A binder for this site must cover nonpolar side chains and exposed backbone while accommodating the acidic groups around them, on a surface made of helix, strand and loop. The target is the HicB-like antitoxin of toxin-antitoxin system domain-containing protein from Staphylococcus delphini, possibly a single domain of it. All structures and outcomes described here are computed, and none rests on a binding measurement.

Target sequence: MKYHFYAVLQQEGTDYNVYFPDLPGVITCGSDIEEAVFMAQDALKGHLFVMEDDNDAIPRPSKFQELMNNLDTNEQLQLVTVETYQ

Starting design, a 70-residue minibinder: SDRTAARWIDWLLAAARGLIEGGRPNLVFFRMIADYTEQKLAEAKPEYRQTFQEKLDDIRRLIAQGKAMQ

Modelled complex:
Amino acid sequence: MKYHFYAVLQQEGTDYNVYFPDLPGVITCGSDIEEAVFMAQDALKGHLFVMEDDNDAIPRPSKFQELMNNLDTNEQLQLVTVETYQ
Amino acid sequence: SDRTAARWIDWLLAAARGLIEGGRPNLVFFRMIADYTEQKLAEAKPEYRQTFQEKLDDIRRLIAQGKAMQ
Repeated sequence: MKYHFYAVLQQEGTDYNVYFPDLPGVITCGSDIEEAVFMAQDALKGHLFVMEDDNDAIPRPSKFQELMNNLDTNEQLQLVTVETYQ
Repeated sequence: SDRTAARWIDWLLAAARGLIEGGRPNLVFFRMIADYTEQKLAEAKPEYRQTFQEKLDDIRRLIAQGKAMQ
């Protein structure tokens, strides 16, 4: 299955924390934006794989405009695309 | 589901342990793990309560360890 979800990248000094508003618990971090995005892809793929394996419902991804109003000044959105095994 | 959450928290704990071992504790990230685990403990079916409590204890130990490294 192919998925598109927005991640929030939260800057903390030079590090970035990552969470997905639509998928509670899908969190990670990176030492720069490139690592944070890579780790976000890995975390999203891993969590969706477990959800598929357990037959859990996967929510509809929120649209960009639905998320913009909830960002802090140190946060930005990143669209993350992953594909799980089928 | 409680099964999905338990498996996923194990992945998060492994990541947190890796940060500790690398000398790069991230207390905000560890708190995010603790908050998620607390939420799952509060929502857990009876048969999963001990599982989530043990994971919460684990992340709390990692938080304390990360604080000591700063």

The binder meets the target mainly through its first two helices. Each round modifies the baseline, the best design so far, and is compared with it.

Round 1 makes the change T4D in binder helix 1, where threonine rests against target V50 and M51 and hydrogen-bonds to D54 and D56. Under T4D, predicted binding to the target is far worse, and the baseline stands. Aspartate retains the V50 contact but loses M51 and the hydrogen bonds, and its carboxylate lies near target D54 and D56. Charge repulsion probably compounds the loss. Binder V28 and I33 also lose touch with target E12 and I27, respectively.

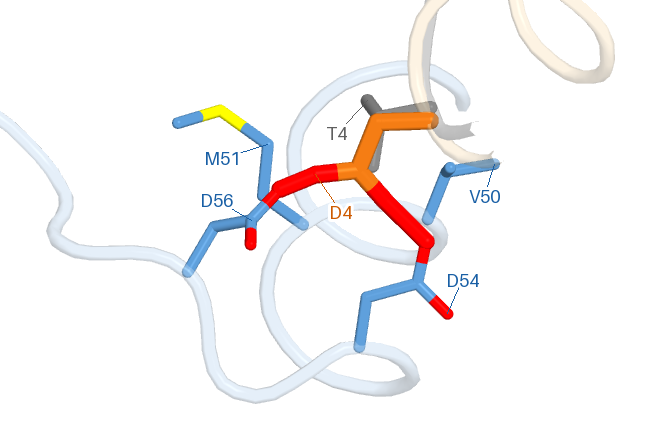
T4D, with the old side chain in gray, the new one in orange, and target V50, M51, D54 and D56 in blue. These views use one predicted model apiece and draw its polar contacts as dashes; some don't hold up in repeat predictions, and the text doesn't count them.

Round 2 combines F29A, M32N and D58A. In binder helix 2, F29 contacts target I27, T28 and C29, and M32 contacts target N17, Y19 and I27; D58, in helix 3, has no stable partner. The combination is predicted to be a heavy loss for binding and is discarded. No reliable bound arrangement emerges. Removing nonpolar cover from the target's strands is a plausible cause, although the individual changes cannot be separated.

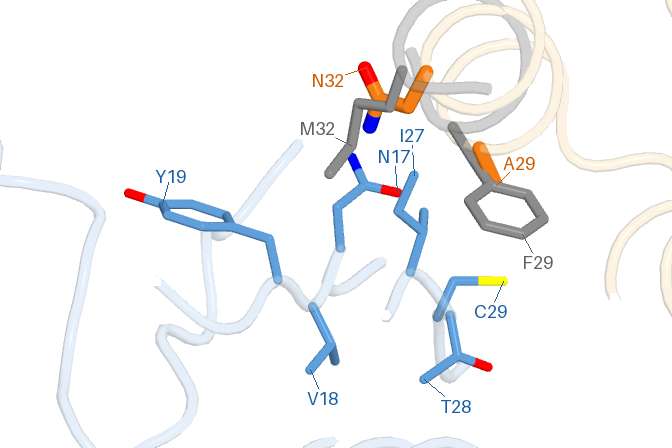
F29A and M32N with target N17, V18, Y19, I27, T28 and C29.

Round 3 introduces V28I in binder helix 2, where valine lies against target E12 and N17. Computed affinity following V28I turns out lower, so valine stays. Isoleucine touches E12 but no longer N17, suggesting that the longer side chain fits less well beside these polar strand residues.

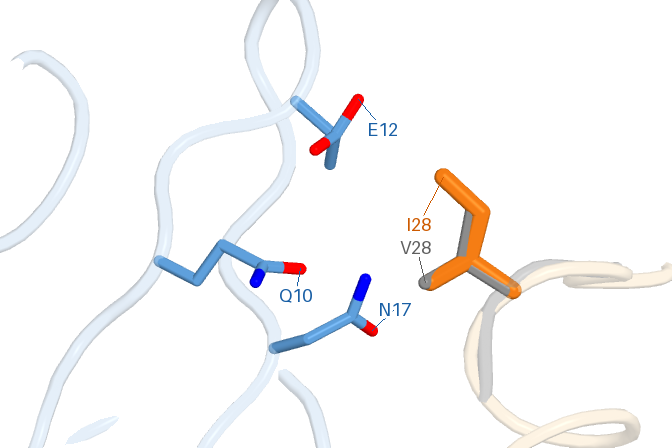
V28I with target Q10, E12 and N17.

Round 4 tests T4K, replacing the binder threonine that contacts target V50, M51, D54 and D56. For the T4K variant, binding is expected to deteriorate, and the change is dropped. Lysine touches V50 and forms salt bridges with target D53 and D54, but the threonine's hydrogen bonds disappear, as do the bridges from binder R3 to D54 and from binder R7 to D53 and D54. The added charge appears to compete for acidic partners that are already engaged.

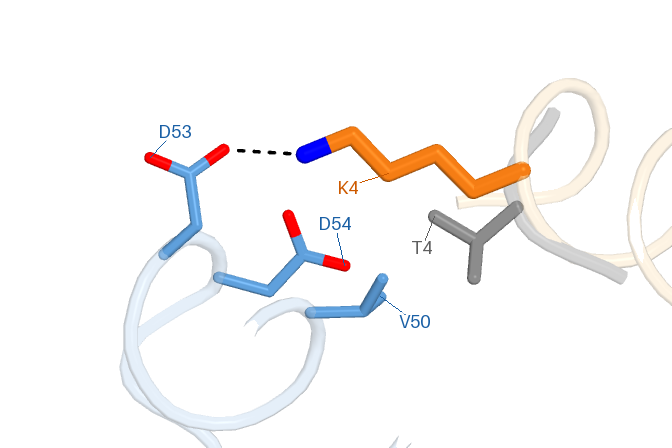
T4K with target V50, D53 and D54, the old binder superimposed on the new pose.

Round 5 makes R24S in the loop between binder helices 1 and 2, where arginine has no persistent target contact. The R24S mutation compromises predicted affinity and is not retained. Serine has no persistent contact either, so the contacts leave this result unexplained.

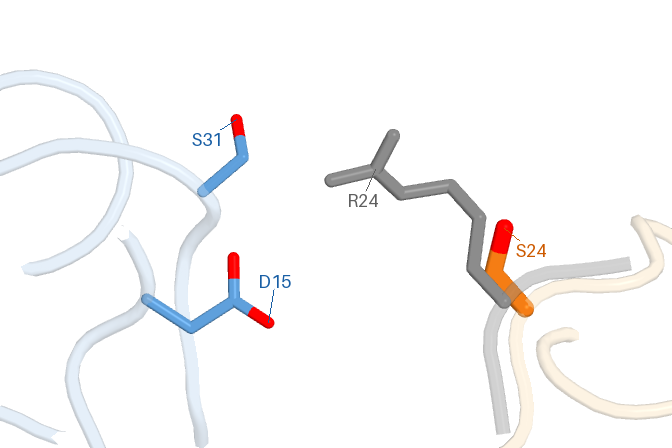
R24S with target D15 and S31.

Round 6 introduces M32F in binder helix 2, where methionine lies across target N17, Y19 and I27. Under M32F, modelled binding is much worse, and methionine stays. Phenylalanine reaches N17 and I27 but not Y19, and binder V28 parts from target E12. A rigid ring probably cannot follow the strand surface as a flexible methionine does, even though both are hydrophobic.

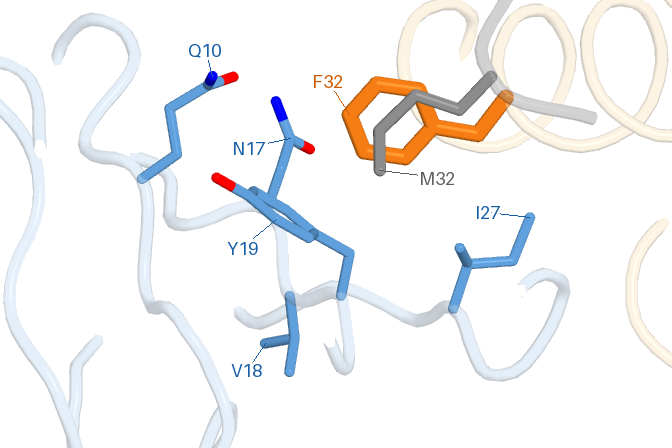
M32F with target Q10, N17, V18, Y19 and I27.

Round 7 applies V28T to the binder valine beside target E12 and N17. The change counts as a predicted gain for binding and enters the baseline. Threonine keeps the N17 contact and hydrogen-bonds to E12. It has nearly the shape of valine, with a hydroxyl in place of a methyl, so it likely gives the carboxylate a partner without disturbing the fit.

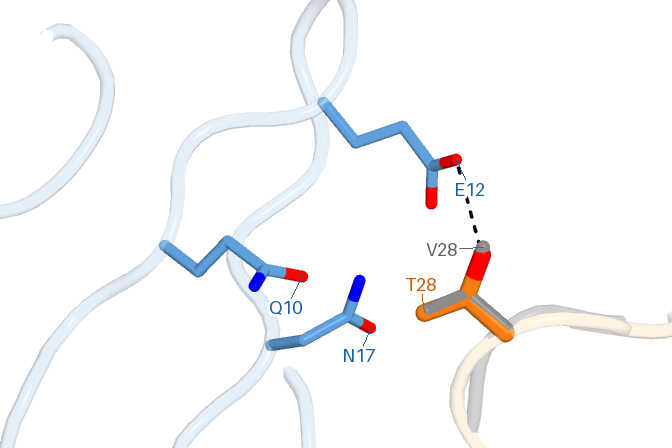
V28T with target Q10, E12 and N17.

Round 8 tests Y36K in binder helix 2, where tyrosine covers target loop residues P24 and G25. Predicted affinity following Y36K turns out far lower, and tyrosine is kept. The variant cannot be placed on the target with confidence, so its contacts are unknown. A broad ring presumably suits the proline and glycine surface better than a slender, charged chain.

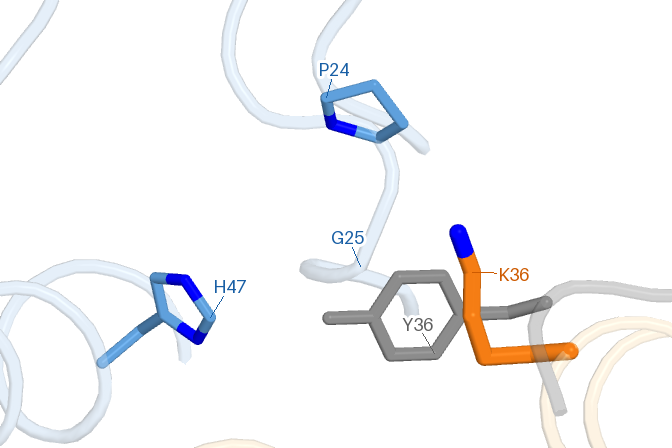
Y36K with target P24, G25 and H47.

Round 9 makes I33Q in binder helix 2, where isoleucine touches target I27. For the I33Q variant, binding is expected to persist about unchanged, and the baseline keeps isoleucine. Glutamine also touches I27, perhaps because its methylene groups supply enough nonpolar surface for this contact.

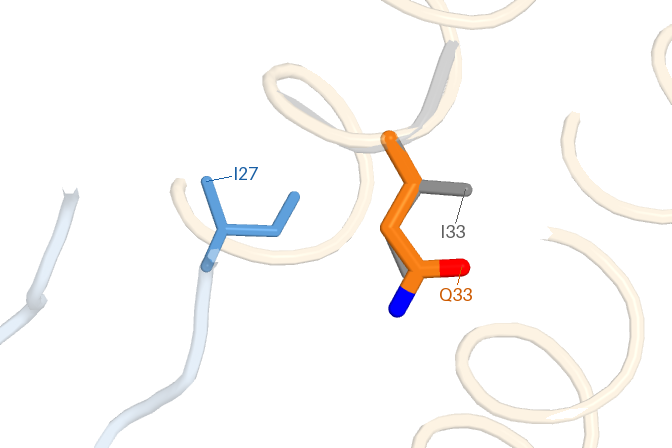
I33Q with target I27.

Round 10 introduces T28H, replacing the binder threonine that hydrogen-bonds to target E12 and rests on N17. The T28H mutation severely compromises computed affinity and is discarded. Histidine lies against E12 and N17 but hydrogen-bonds to target Q10 instead. Elsewhere, binder R24 gains a salt bridge to target E35 and binder N26 meets target C29, while binder I33 leaves target I27. The bulkier ring may shift the interface, with the new contacts failing to repay those lost.

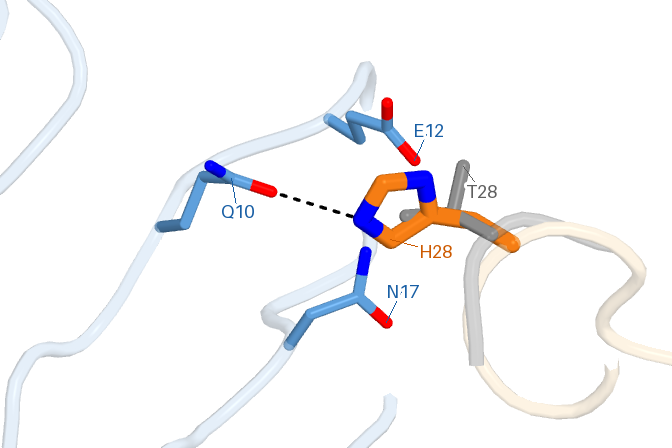
T28H with target Q10, E12 and N17.

Round 11 tests A15R in binder helix 1, where alanine makes no lasting target contact. Under A15R, predicted binding is better, and the change joins V28T in the baseline. Arginine hydrogen-bonds to the backbone of target C29 and lies against target M39, while binder N26 also gains contact with C29. The long side chain seems to span a gap that alanine cannot, offering both a nonpolar stem and a hydrogen-bonding tip.

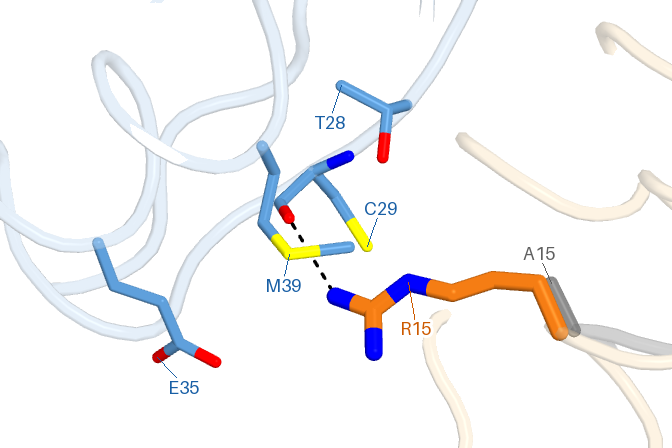
A15R with target T28, C29, E35 and M39.

Round 12 combines W11V, E21A and T37I. Binder W11, in helix 1, contacts target A43 and G46, whereas E21 in helix 1 and T37 in helix 2 have no stable target partners. The set is a predicted win for binding, and all three changes are carried forward. None of the new residues touches the target consistently, so contacts do not explain the gain. Better packing within the binder is possible, but no single change can be credited.

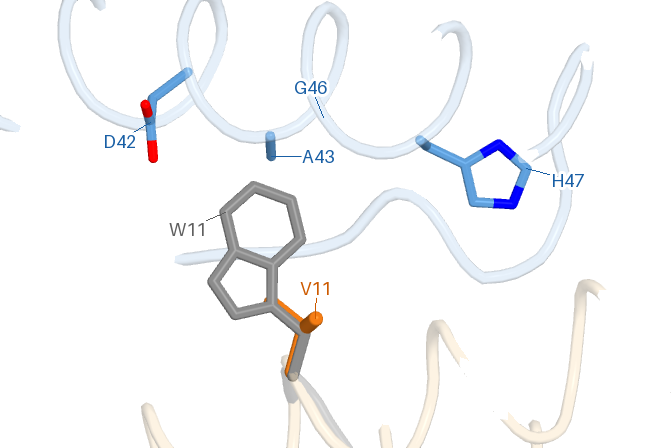
W11V with target D42, A43, G46 and H47.

Round 13 brings together R7K, W8L and R24Q. In binder helix 1, R7 rests on target V50 and bridges to D53 and D54, while W8 hydrogen-bonds to the target G25 backbone and sits against A43, G46 and H47. Binder loop residue R24 only grazes target S31. Modelled affinity following these changes turns out lower, and the baseline stands.

Lysine keeps V50 and D54 but loses D53, leucine merely touches G25, and glutamine has no lasting contact. The backbone hydrogen bond between binder T4 and target D54 also disappears. Leucine lacks the breadth and the NH donor of tryptophan, which may matter, but the other changes could share responsibility.

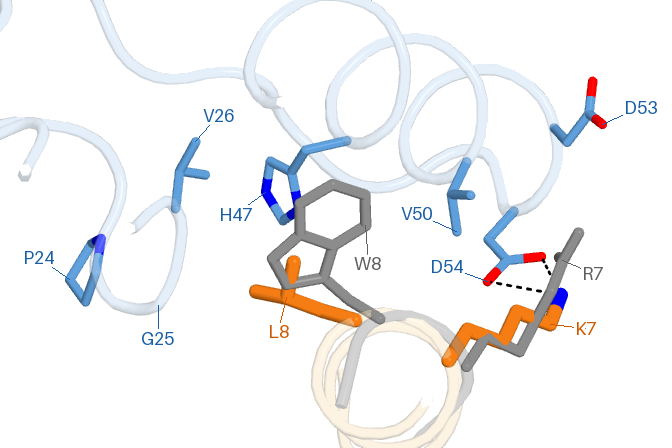
W8L and R7K with target P24, G25, V26, H47, V50, D53 and D54.

Round 14 combines D2E, T28V and R60L. Binder T28 hydrogen-bonds to target E12 and touches N17; D2 in helix 1 and R60 in helix 3 make no regular target contact. For this variant, binding is expected to deteriorate, and none of the changes is kept. Valine touches E12 and N17 without the hydrogen bond, binder N26 loses target C29, and the other new residues find no stable partners. The missing hydroxyl is a likely contributor, though this round does not isolate it.

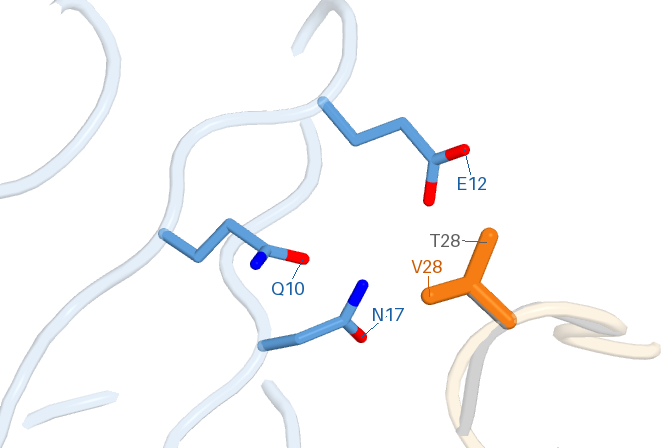
T28V with target Q10, E12 and N17.

Round 15 makes T4S, at the binder threonine that lies on target V50 and M51 and hydrogen-bonds to D54 and D56. The T4S mutation leaves predicted affinity about the same, and threonine remains. Serine touches V50 and D54 and preserves both the backbone hydrogen bond with D54 and the bond to D56. It loses M51 and the other bond to D54, while binder S1 gains a hydrogen bond to D54. Unlike aspartate or lysine, a small neutral hydroxyl residue apparently sustains this polar network.

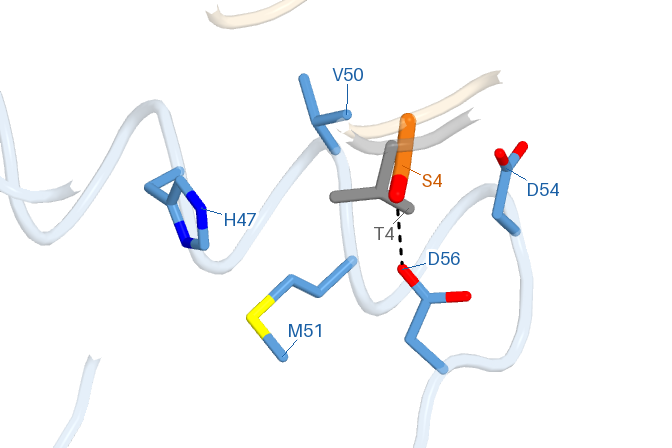
T4S with target H47, V50, M51, D54 and D56.

Round 16 tests T28I, where the binder threonine bonds to target E12 and contacts N17. Under T28I, computed binding is worse, and the change is dropped. Isoleucine only rests against E12, and binder N26 separates from target C29. As in round 3, it seems a poor fit beside N17, and it offers the carboxylate no side-chain donor.

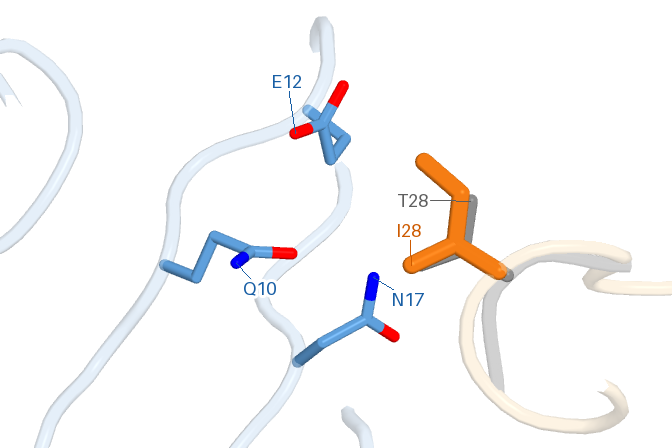
T28I with target Q10, E12 and N17.

Round 17 applies T28V alone to the same binder threonine, the partner of target E12 and N17. The change amounts to a predicted loss for binding, so threonine stays. Valine touches both residues, but the E12 hydrogen bond and the contact of binder N26 with target C29 are gone. This change is therefore enough to produce a decline like that of round 14, supporting the inference that the hydroxyl matters.

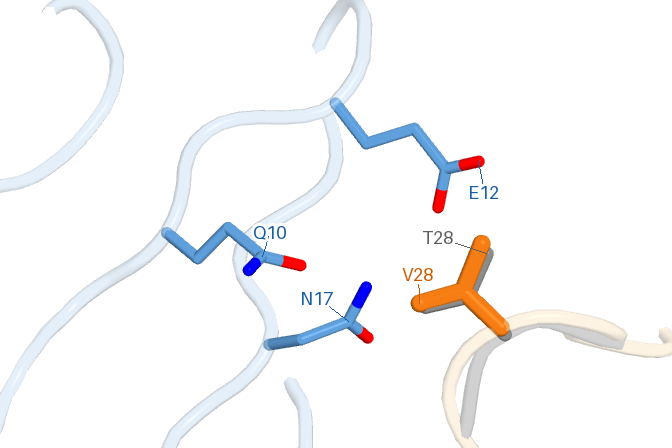
T28V with target Q10, E12 and N17.

The best design overall is the baseline from round 12, carrying W11V, A15R, E21A, V28T and T37I. Its predicted binding is far better than that of the starting design. The interface is modelled with confidence, and in it binder R15 also forms a salt bridge with target E35.

Final design: SDRTAARWIDVLLARARGLIAGGRPNLTFFRMIADYIEQKLAEAKPEYRQTFQEKLDDIRRLIAQGKAMQ

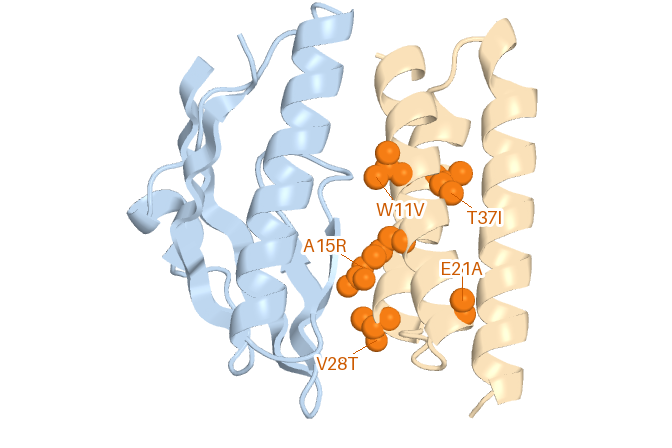
The whole final complex, with the target in pale blue, the binder in pale orange, and side chains that differ from the start as orange spheres.

Along binder helix 1, the predictions favor a small hydroxyl residue at position 4, with R3 and R7 pairing with the acidic patch at target D53 and D54. They also favor arginine at position 15, reaching target C29, E35 and M39. Binder W8 links the target's G25 backbone to its helix, although its contribution is never isolated. Along helix 2, they favor threonine at position 28 for target E12, flexible methionine at 32 over target Y19 and I27, and tyrosine at 36 over target P24 and G25. Binder F29 probably supplies useful nonpolar cover on the strand, while position 33 accepts isoleucine or glutamine.

The predictions disfavor a charge of either sign at binder position 4, a larger or purely nonpolar residue at 28, phenylalanine at 32, lysine at 36 and, for unclear reasons, serine at 24. Overall, they favor nonpolar side chains that follow the target's shape, together with polar groups that reach new partners without displacing existing ones.